# Mutating a minibinder against a Chitinophaga helix-turn-helix protein

How does a small helical protein grip a surface that is partly oily and partly charged? Our target, a helix-turn-helix protein from Chitinophaga, offers exposed hydrocarbon alongside arginines, lysines and amides. Covering hydrocarbon releases water favorably, but covering a polar group is costly unless the binder supplies a partner for it.

Target sequence: MNDEQKKKFLALVSDKTSSFEERVTFRTENKAWLAKSGALATKIIIFLDAHKITQKELAERLGISPQQVNKILQGQENMTLQTITAIETALNIELIKVVSNPVPRAAINKNSDHA

Starting binder: QKLSRAALLEILGELALDRFAAEAKAEAGDDDDDEDRANNRINLARNQINQILDSGGDGVDKVLREFAELFPGKPSDEERAAIELLREQ

The two are predicted to dock like this:
Amino acid sequence: MNDEQKKKFLALVSDKTSSFEERVTFRTENKAWLAKSGALATKIIIFLDAHKITQKELAERLGISPQQVNKILQGQENMTLQTITAIETALNIELIKVVSNPVPRAAINKNSDHA
Amino acid sequence: QKLSRAALLEILGELALDRFAAEAKAEAGDDDDDEDRANNRINLARNQINQILDSGGDGVDKVLREFAELFPGKPSDEERAAIELLREQ
């Protein structure tokens, strides 16, 4: 890439630098729940694909708009437990459960069975 | 003034996802089922990018390798610019 192209790229992104730094801060500060939201969304998408269920059909089962379903499946929503269990019922699957023996995070390196 | 490494990785992920999304939508047919399948592929890619970024404690080279595996198409000029800046840091 030549120096002119590099300067053009830097000029384009310089006005948005604070927005991207804010996104980095938000992701870092909210990493734990964002990871769970992404994992849930991923499992739901895989189930829909495997069973040939469209987002429109899921929206009908849930009584919400297809746009709201797609927003949930983007994996960045802080879903309520009510929403998660509604999806479980609509698809007849289990997405979450409370672990039987919670362990301190310091011991997690020996027990990597979380998803 | 200077973009952080983390912000450059976010920018690169967004650029790669935009390119993937444009390709997925261009390959989709016009009906609602084709649009839903394209959106699902885009959402899976978004979630994988976020997972790669969240695990990026292994450094820039690992993240770049994982992005290239996820998005095997030709990177855009902007993607190449972001990669070049990341390697300079």

The structures and binding effects here come from prediction, so they are presumably fair estimates, but none has been measured.

The 89-residue binder meets the target in three places. Its opening loop and helix 1 lie near target Phe20 and Arg23, helix 2 runs past target Thr42 and Gln55, and helix 4 covers target Phe9. Each mutant is made from, and compared with, the best design so far, called the reference. Mutations are always in the binder.

## Glycine in place of Ala6, proline in place of Leu15

In this mutant, predicted recognition of the target is far poorer. Both positions lie in helix 1. Ala6 rests on target Val24, whereas glycine only grazes target Phe20, and proline gives up leucine's faint touch on target Phe9. Binder Ser4 also loses its hydrogen bonds to target Glu21. Glycine is flexible and proline lacks a backbone NH, so a weakened helix is a plausible cause. The starting design remains the reference.

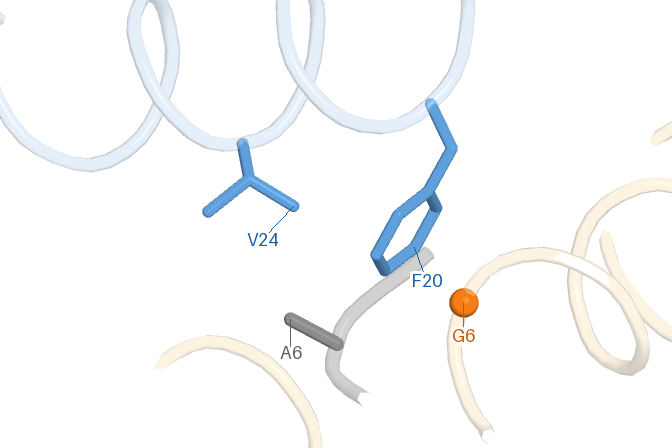
Glycine in place of Ala6, with the old side chain gray, the new residue orange, and target Phe20 and Val24 blue. Only one of the repeated predictions is pictured each time, with dashes for its possible hydrogen bonds; some don't hold up in repeat predictions, and the text doesn't count them.

## Valine in place of Ile11, alanine in place of Asp34

This pair is predicted to be affinity-neutral, and the reference stays. In helix 1, valine keeps isoleucine's contact with target Phe20 and adds target Phe9, so a smaller hydrocarbon seems adequate between these rings. Position 34, in helix 2, has no stable contact either way. Binder Asp32 loses its salt bridge to target Lys56 without evident cost.

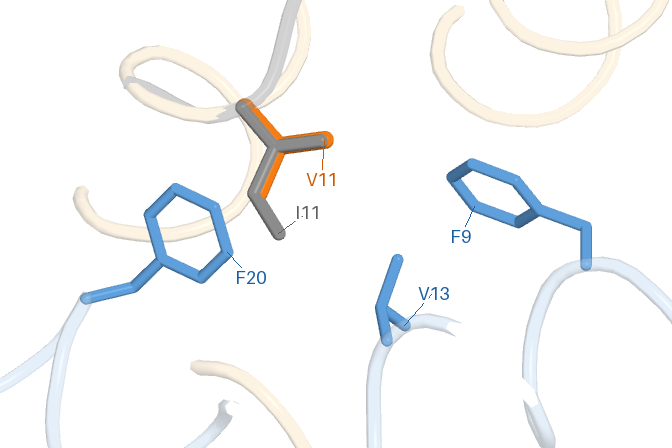
Valine in place of Ile11, with target Phe9, Val13 and Phe20.

## Asparagine in place of Lys2, phenylalanine in place of Leu44

When you put these mutations into the binder, predicted affinity holds, and neither is adopted. Loop residue Lys2 only brushes target Glu21, and asparagine lets go. In helix 2, phenylalanine retains leucine's contacts with target Thr42 and Ile45 and reaches target Ile46. Binder Asn40, however, loses its hydrogen bond to target Asp49, perhaps offsetting the extra packing.

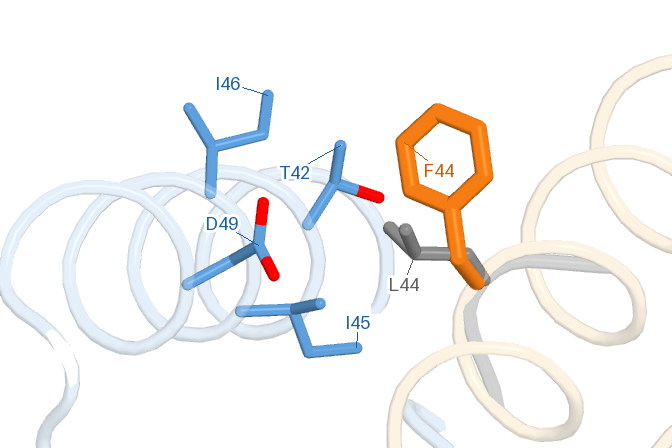
Phenylalanine in place of Leu44, with target Thr42, Ile45, Ile46 and Asp49.

## Tryptophan in place of Ile11, threonine in place of Asn43

If these mutations are applied, binding is expected to stay flat, so the reference stands. Tryptophan extends beyond target Phe20 to target Phe9, Leu12 and Val13. In helix 2, threonine preserves asparagine's hydrogen bond to target Asn70 and trades packing on target Gln74 for a bond to target Gln55. Binder Glu10 and Asp32 each lose a salt bridge. Position 11 appears roomy, but wider contact does not guarantee a gain.

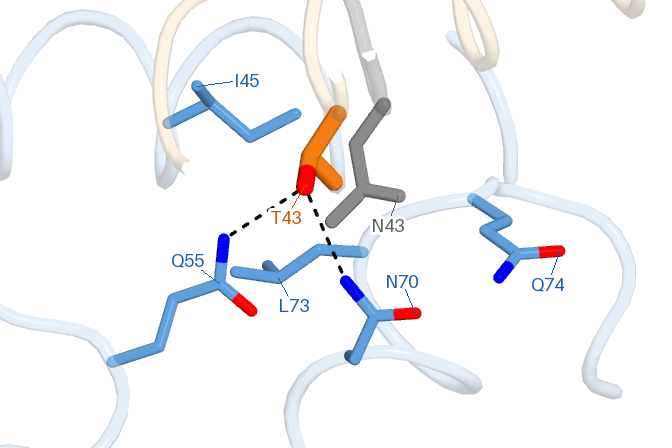
Threonine in place of Asn43, with target Gln55, Asn70, Leu73 and Gln74.

## Glutamate in place of Ala7, isoleucine in place of Leu8

In this helix 1 mutant, modelled recognition is intact, and the reference is unchanged. Ala7 sits against target Phe20 and Glu21. Glutamate leaves the ring and brings like charges together, while binder Ser4 loses its bonds to target Glu21. Position 8 has no lasting contact before or after. The contacts do not explain why these apparent drawbacks are tolerated.

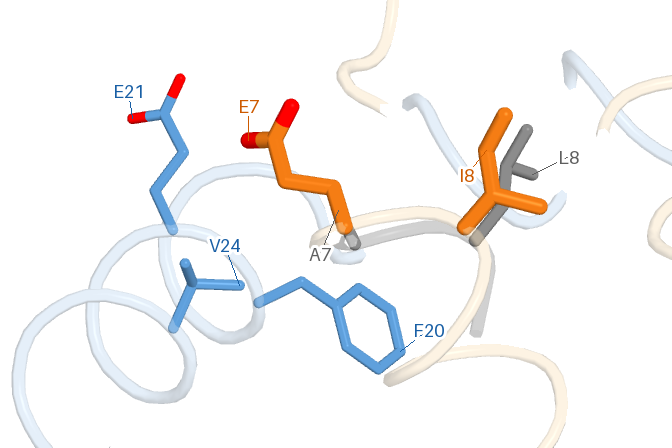
Glutamate in place of Ala7 and isoleucine in place of Leu8, with target Phe20, Glu21 and Val24.

## Proline in place of Asp36, valine in place of Glu84

The prediction for this pair is affinity-reducing, and it is dropped. Asp36, in helix 2, hydrogen-bonds to the backbone of target Gln55 and Lys56. Proline's side chain cannot do this and scarcely reaches target Gln55, and binder Asp32 and Asp33 also disengage. In helix 4, valine touches target Met1 as glutamate does, making position 36 the likelier cause.

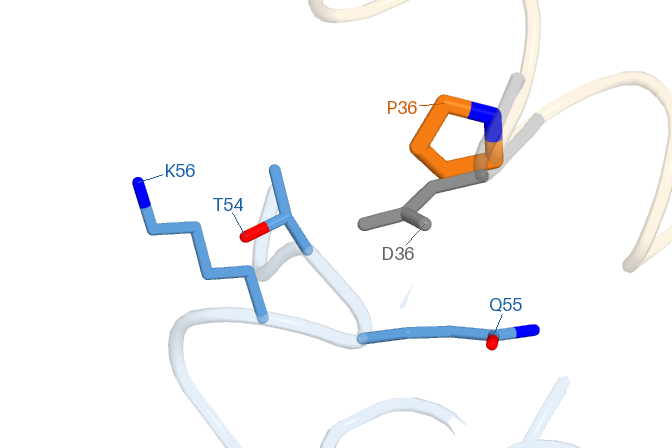
Proline in place of Asp36, with target Thr54, Gln55 and Lys56.

## Valine in place of Glu10, phenylalanine in place of Leu85

With these mutations in the binder, computed affinity holds, and we keep the reference. In helix 1, valine still touches target Val24 but forfeits glutamate's salt bridges to target Arg23 and Arg27. In helix 4, phenylalanine covers target Lys6, Phe9 and Leu10 just as leucine does. Water competes for exposed charges, so the bridges may be worth little, or the ring may compensate.

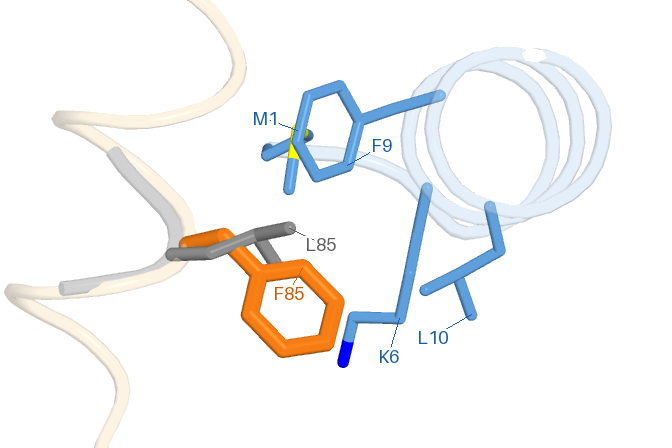
Phenylalanine in place of Leu85, with target Lys6, Phe9 and Leu10.

## Valine in place of Ser4, glutamine in place of Glu88

If this pair is applied, binding is predicted to go down, so it is set aside. In the opening loop, valine loses serine's side-chain and backbone hydrogen bonds to target Glu21. In helix 4, neutral glutamine exchanges a salt bridge with target Lys6 for a hydrogen bond to target Gln5. The Glu7 mutant tolerates losing the serine bonds, which casts suspicion on position 88 or the combined loss.

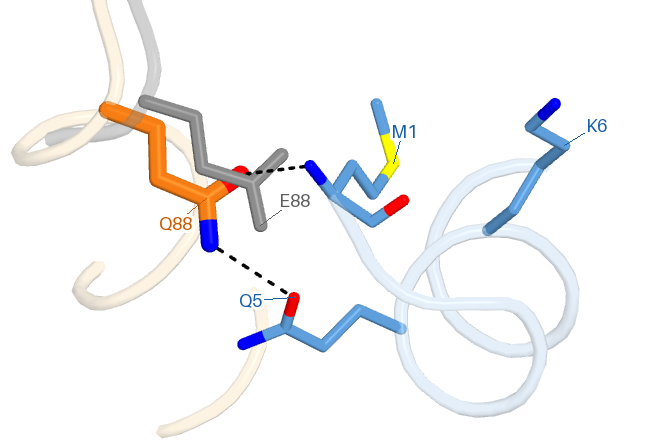
Glutamine in place of Glu88, with target Met1, Gln5 and Lys6.

## Isoleucine in place of Glu84, methionine in place of Leu85

In this helix 4 mutant, recognition is predicted to be intact, and the reference stays. Isoleucine maintains the contact with target Met1. Methionine keeps target Phe9 but exchanges target Lys6 and Leu10 for Met1. Leucine, phenylalanine and methionine all reach that ring, suggesting that hydrophobic cover matters more than exact shape.

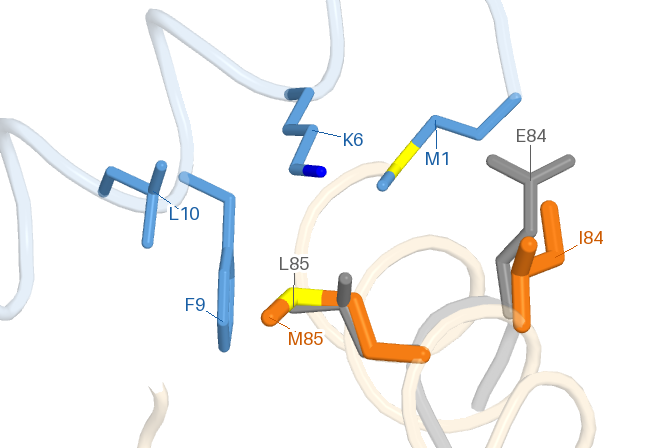
Isoleucine in place of Glu84 and methionine in place of Leu85, with target Met1, Lys6, Phe9 and Leu10.

## Tryptophan in place of Glu14, methionine in place of Asn43

The computed effect here is affinity-reducing, and both mutations are discarded. In helix 1, tryptophan still lies on target Phe20 but cannot replace the salt bridge to target Arg23. Methionine gains target Ile45 but loses the hydrogen bond to target Asn70, which the tolerated threonine preserves. Binder Asp36 also releases the backbone of target Gln55. Any of these polar losses could contribute.

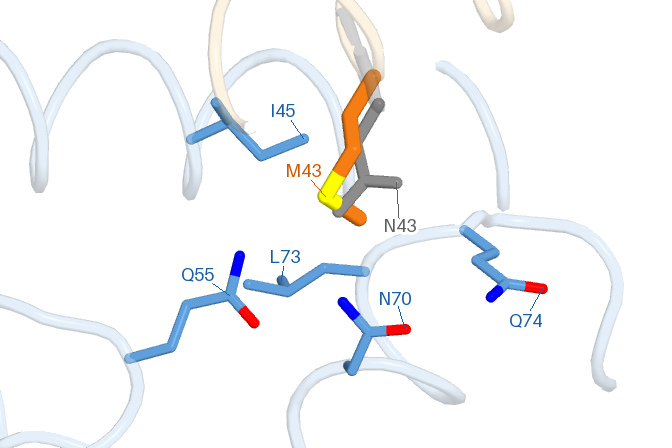
Methionine in place of Asn43, with target Ile45, Asn70, Leu73 and Gln74.

## Threonine in place of Asp36, methionine in place of Ala82

When you introduce these mutations, modelled affinity holds, and neither is carried forward. Threonine loses the bond to target Lys56 but keeps the one to the backbone of target Gln55, so hydrogen bonding may matter more than charge here. In helix 4, methionine extends alanine's contact with target Phe9 to target Val13.

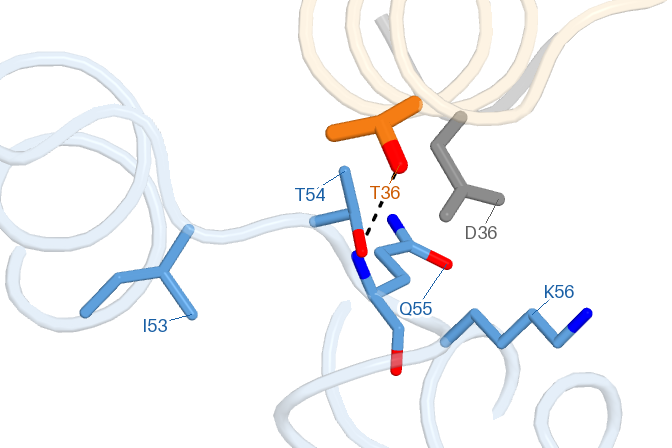
Threonine in place of Asp36, with target Thr54, Gln55 and Lys56.

## Methionine in place of Leu3, aspartate in place of Glu14

If these mutations are applied, binding is expected to go up, and this mutant becomes the reference. From the opening loop, methionine keeps leucine's contact with target Thr17 and adds target Val13. The shorter aspartate leaves target Phe20 but retains the salt bridge to target Arg23. Extra hydrophobic cover with the charge pair preserved may explain the gain, though neither mutation is tested alone.

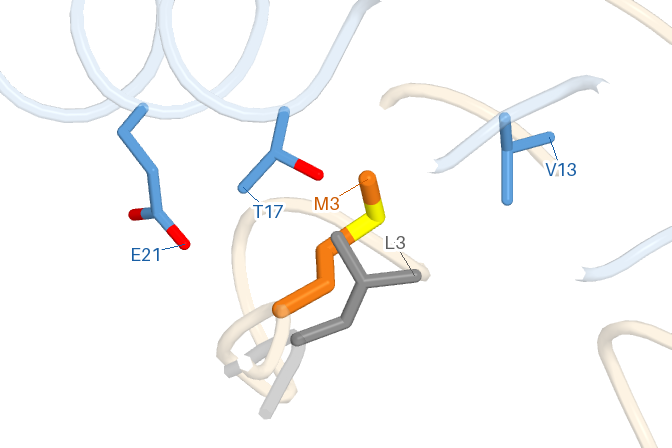
Methionine in place of Leu3, with target Val13, Thr17 and Glu21.

## Methionine in place of Asp36, lysine in place of Glu84

In this mutant, predicted recognition is poorer than in the new reference, which we keep. Methionine touches target Gln55 but loses aspartate's backbone bonds, and lysine gives up a marginal contact with target Met1. Methionine favors helices, unlike proline, so missing hydrogen bonds are the simpler shared explanation at position 36. Lysine may also contribute.

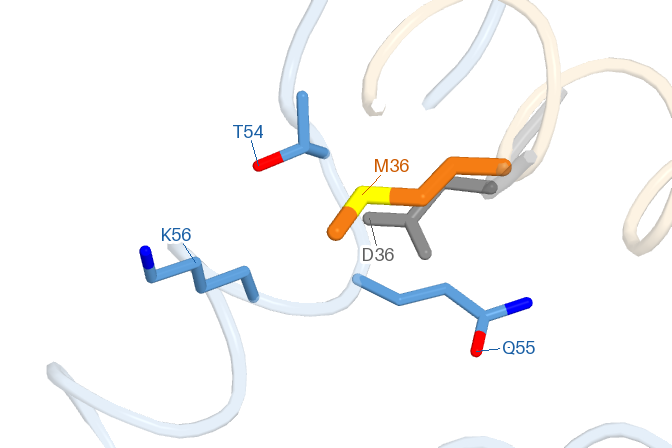
Methionine in place of Asp36, with target Thr54, Gln55 and Lys56.

## Asparagine in place of Ser55, isoleucine in place of Leu64

This pair is modelled as affinity-neutral and is not adopted. Neither position 55 in helix 2 nor position 64 in helix 3 makes a persistent target contact, before or after. Conservative changes like these presumably leave the binding face undisturbed.

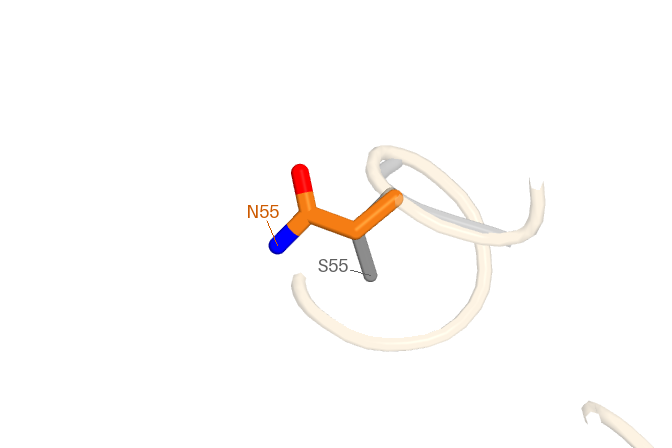
Asparagine in place of Ser55, with no target residue near enough to draw.

## Asparagine in place of Glu78, aspartate in place of Glu84

With both mutations in helix 4, predicted affinity holds, and so does the reference. The glutamates only skim target Phe9 and Met1, respectively. Asparagine settles against target Phe9, and aspartate against target Met1 and Lys6, but this closer fit brings no clear benefit.

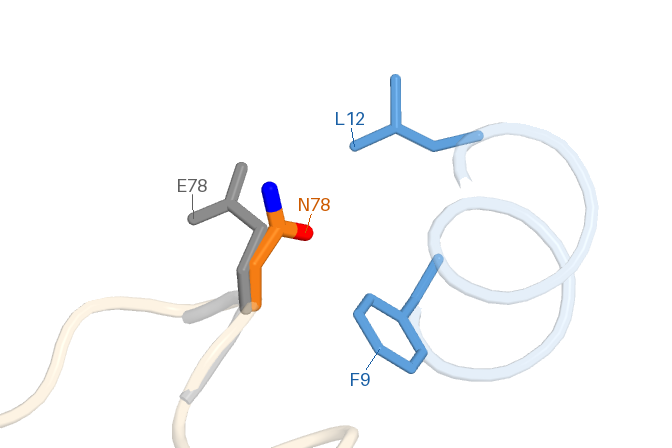
Asparagine in place of Glu78, with target Phe9 and Leu12.

## Isoleucine in place of Asn47, asparagine in place of Glu78

If this pair is applied, binding is predicted to go up, and both mutations are kept. In helix 2, isoleucine trades a hydrogen bond to target Thr42 for packing against target Gly38, Ala41, Gln74 and Gly75. Glycine and alanine leave room that a branched hydrocarbon can fill. Asn78 again meets target Phe9, and binder Glu84 gains a salt bridge to target Lys6. Since Asn78 also appears in the preceding neutral mutant, Ile47 is the likelier source of the gain, although it is not isolated.

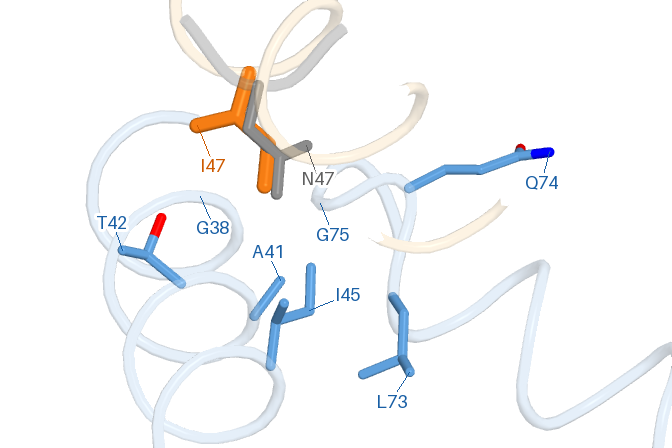
Isoleucine in place of Asn47, with target Gly38, Ala41, Thr42, Gln74 and Gly75.

## What this target wants from a binder

The best design carries Met3, Asp14, Ile47 and Asn78. It is predicted to bind better than the starting design, and its interface is modelled with confidence.

Final binder: QKMSRAALLEILGDLALDRFAAEAKAEAGDDDDDEDRANNRINLARIQINQILDSGGDGVDKVLREFAELFPGKPSDNERAAIELLREQ

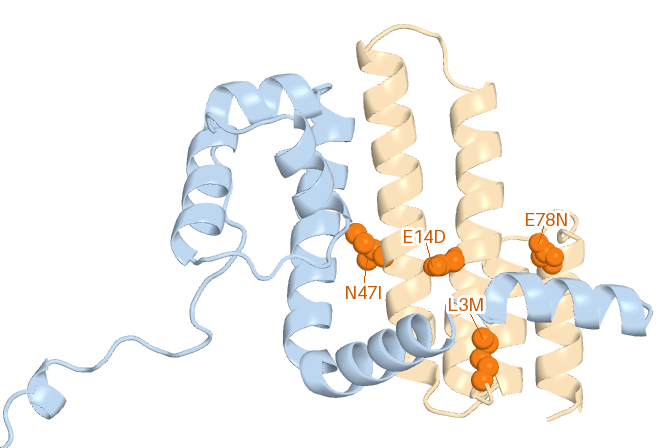
The final complex, with the target pale blue, the binder pale orange and the changed side chains as orange spheres.

The predictions favor hydrophobic side chains at binder position 47, against target Gly38 and Ala41, and position 3, over target Val13 and Thr17. Several hydrophobic shapes appear acceptable at position 11 near target Phe20, position 44 near target Ile45, and position 85 over target Phe9, with no clear reward for bulk.

They also favor selected polar partners: a hydrogen-bonding side chain at position 36 for the backbone of target Gln55, another at 43 for target Asn70, and acids at 14 and 88 for target Arg23 and Lys6. They argue against replacing these with side chains that cannot make the same interactions, and against putting glycine and proline into helix 1. Because the mutations come in pairs, each preference remains an inference.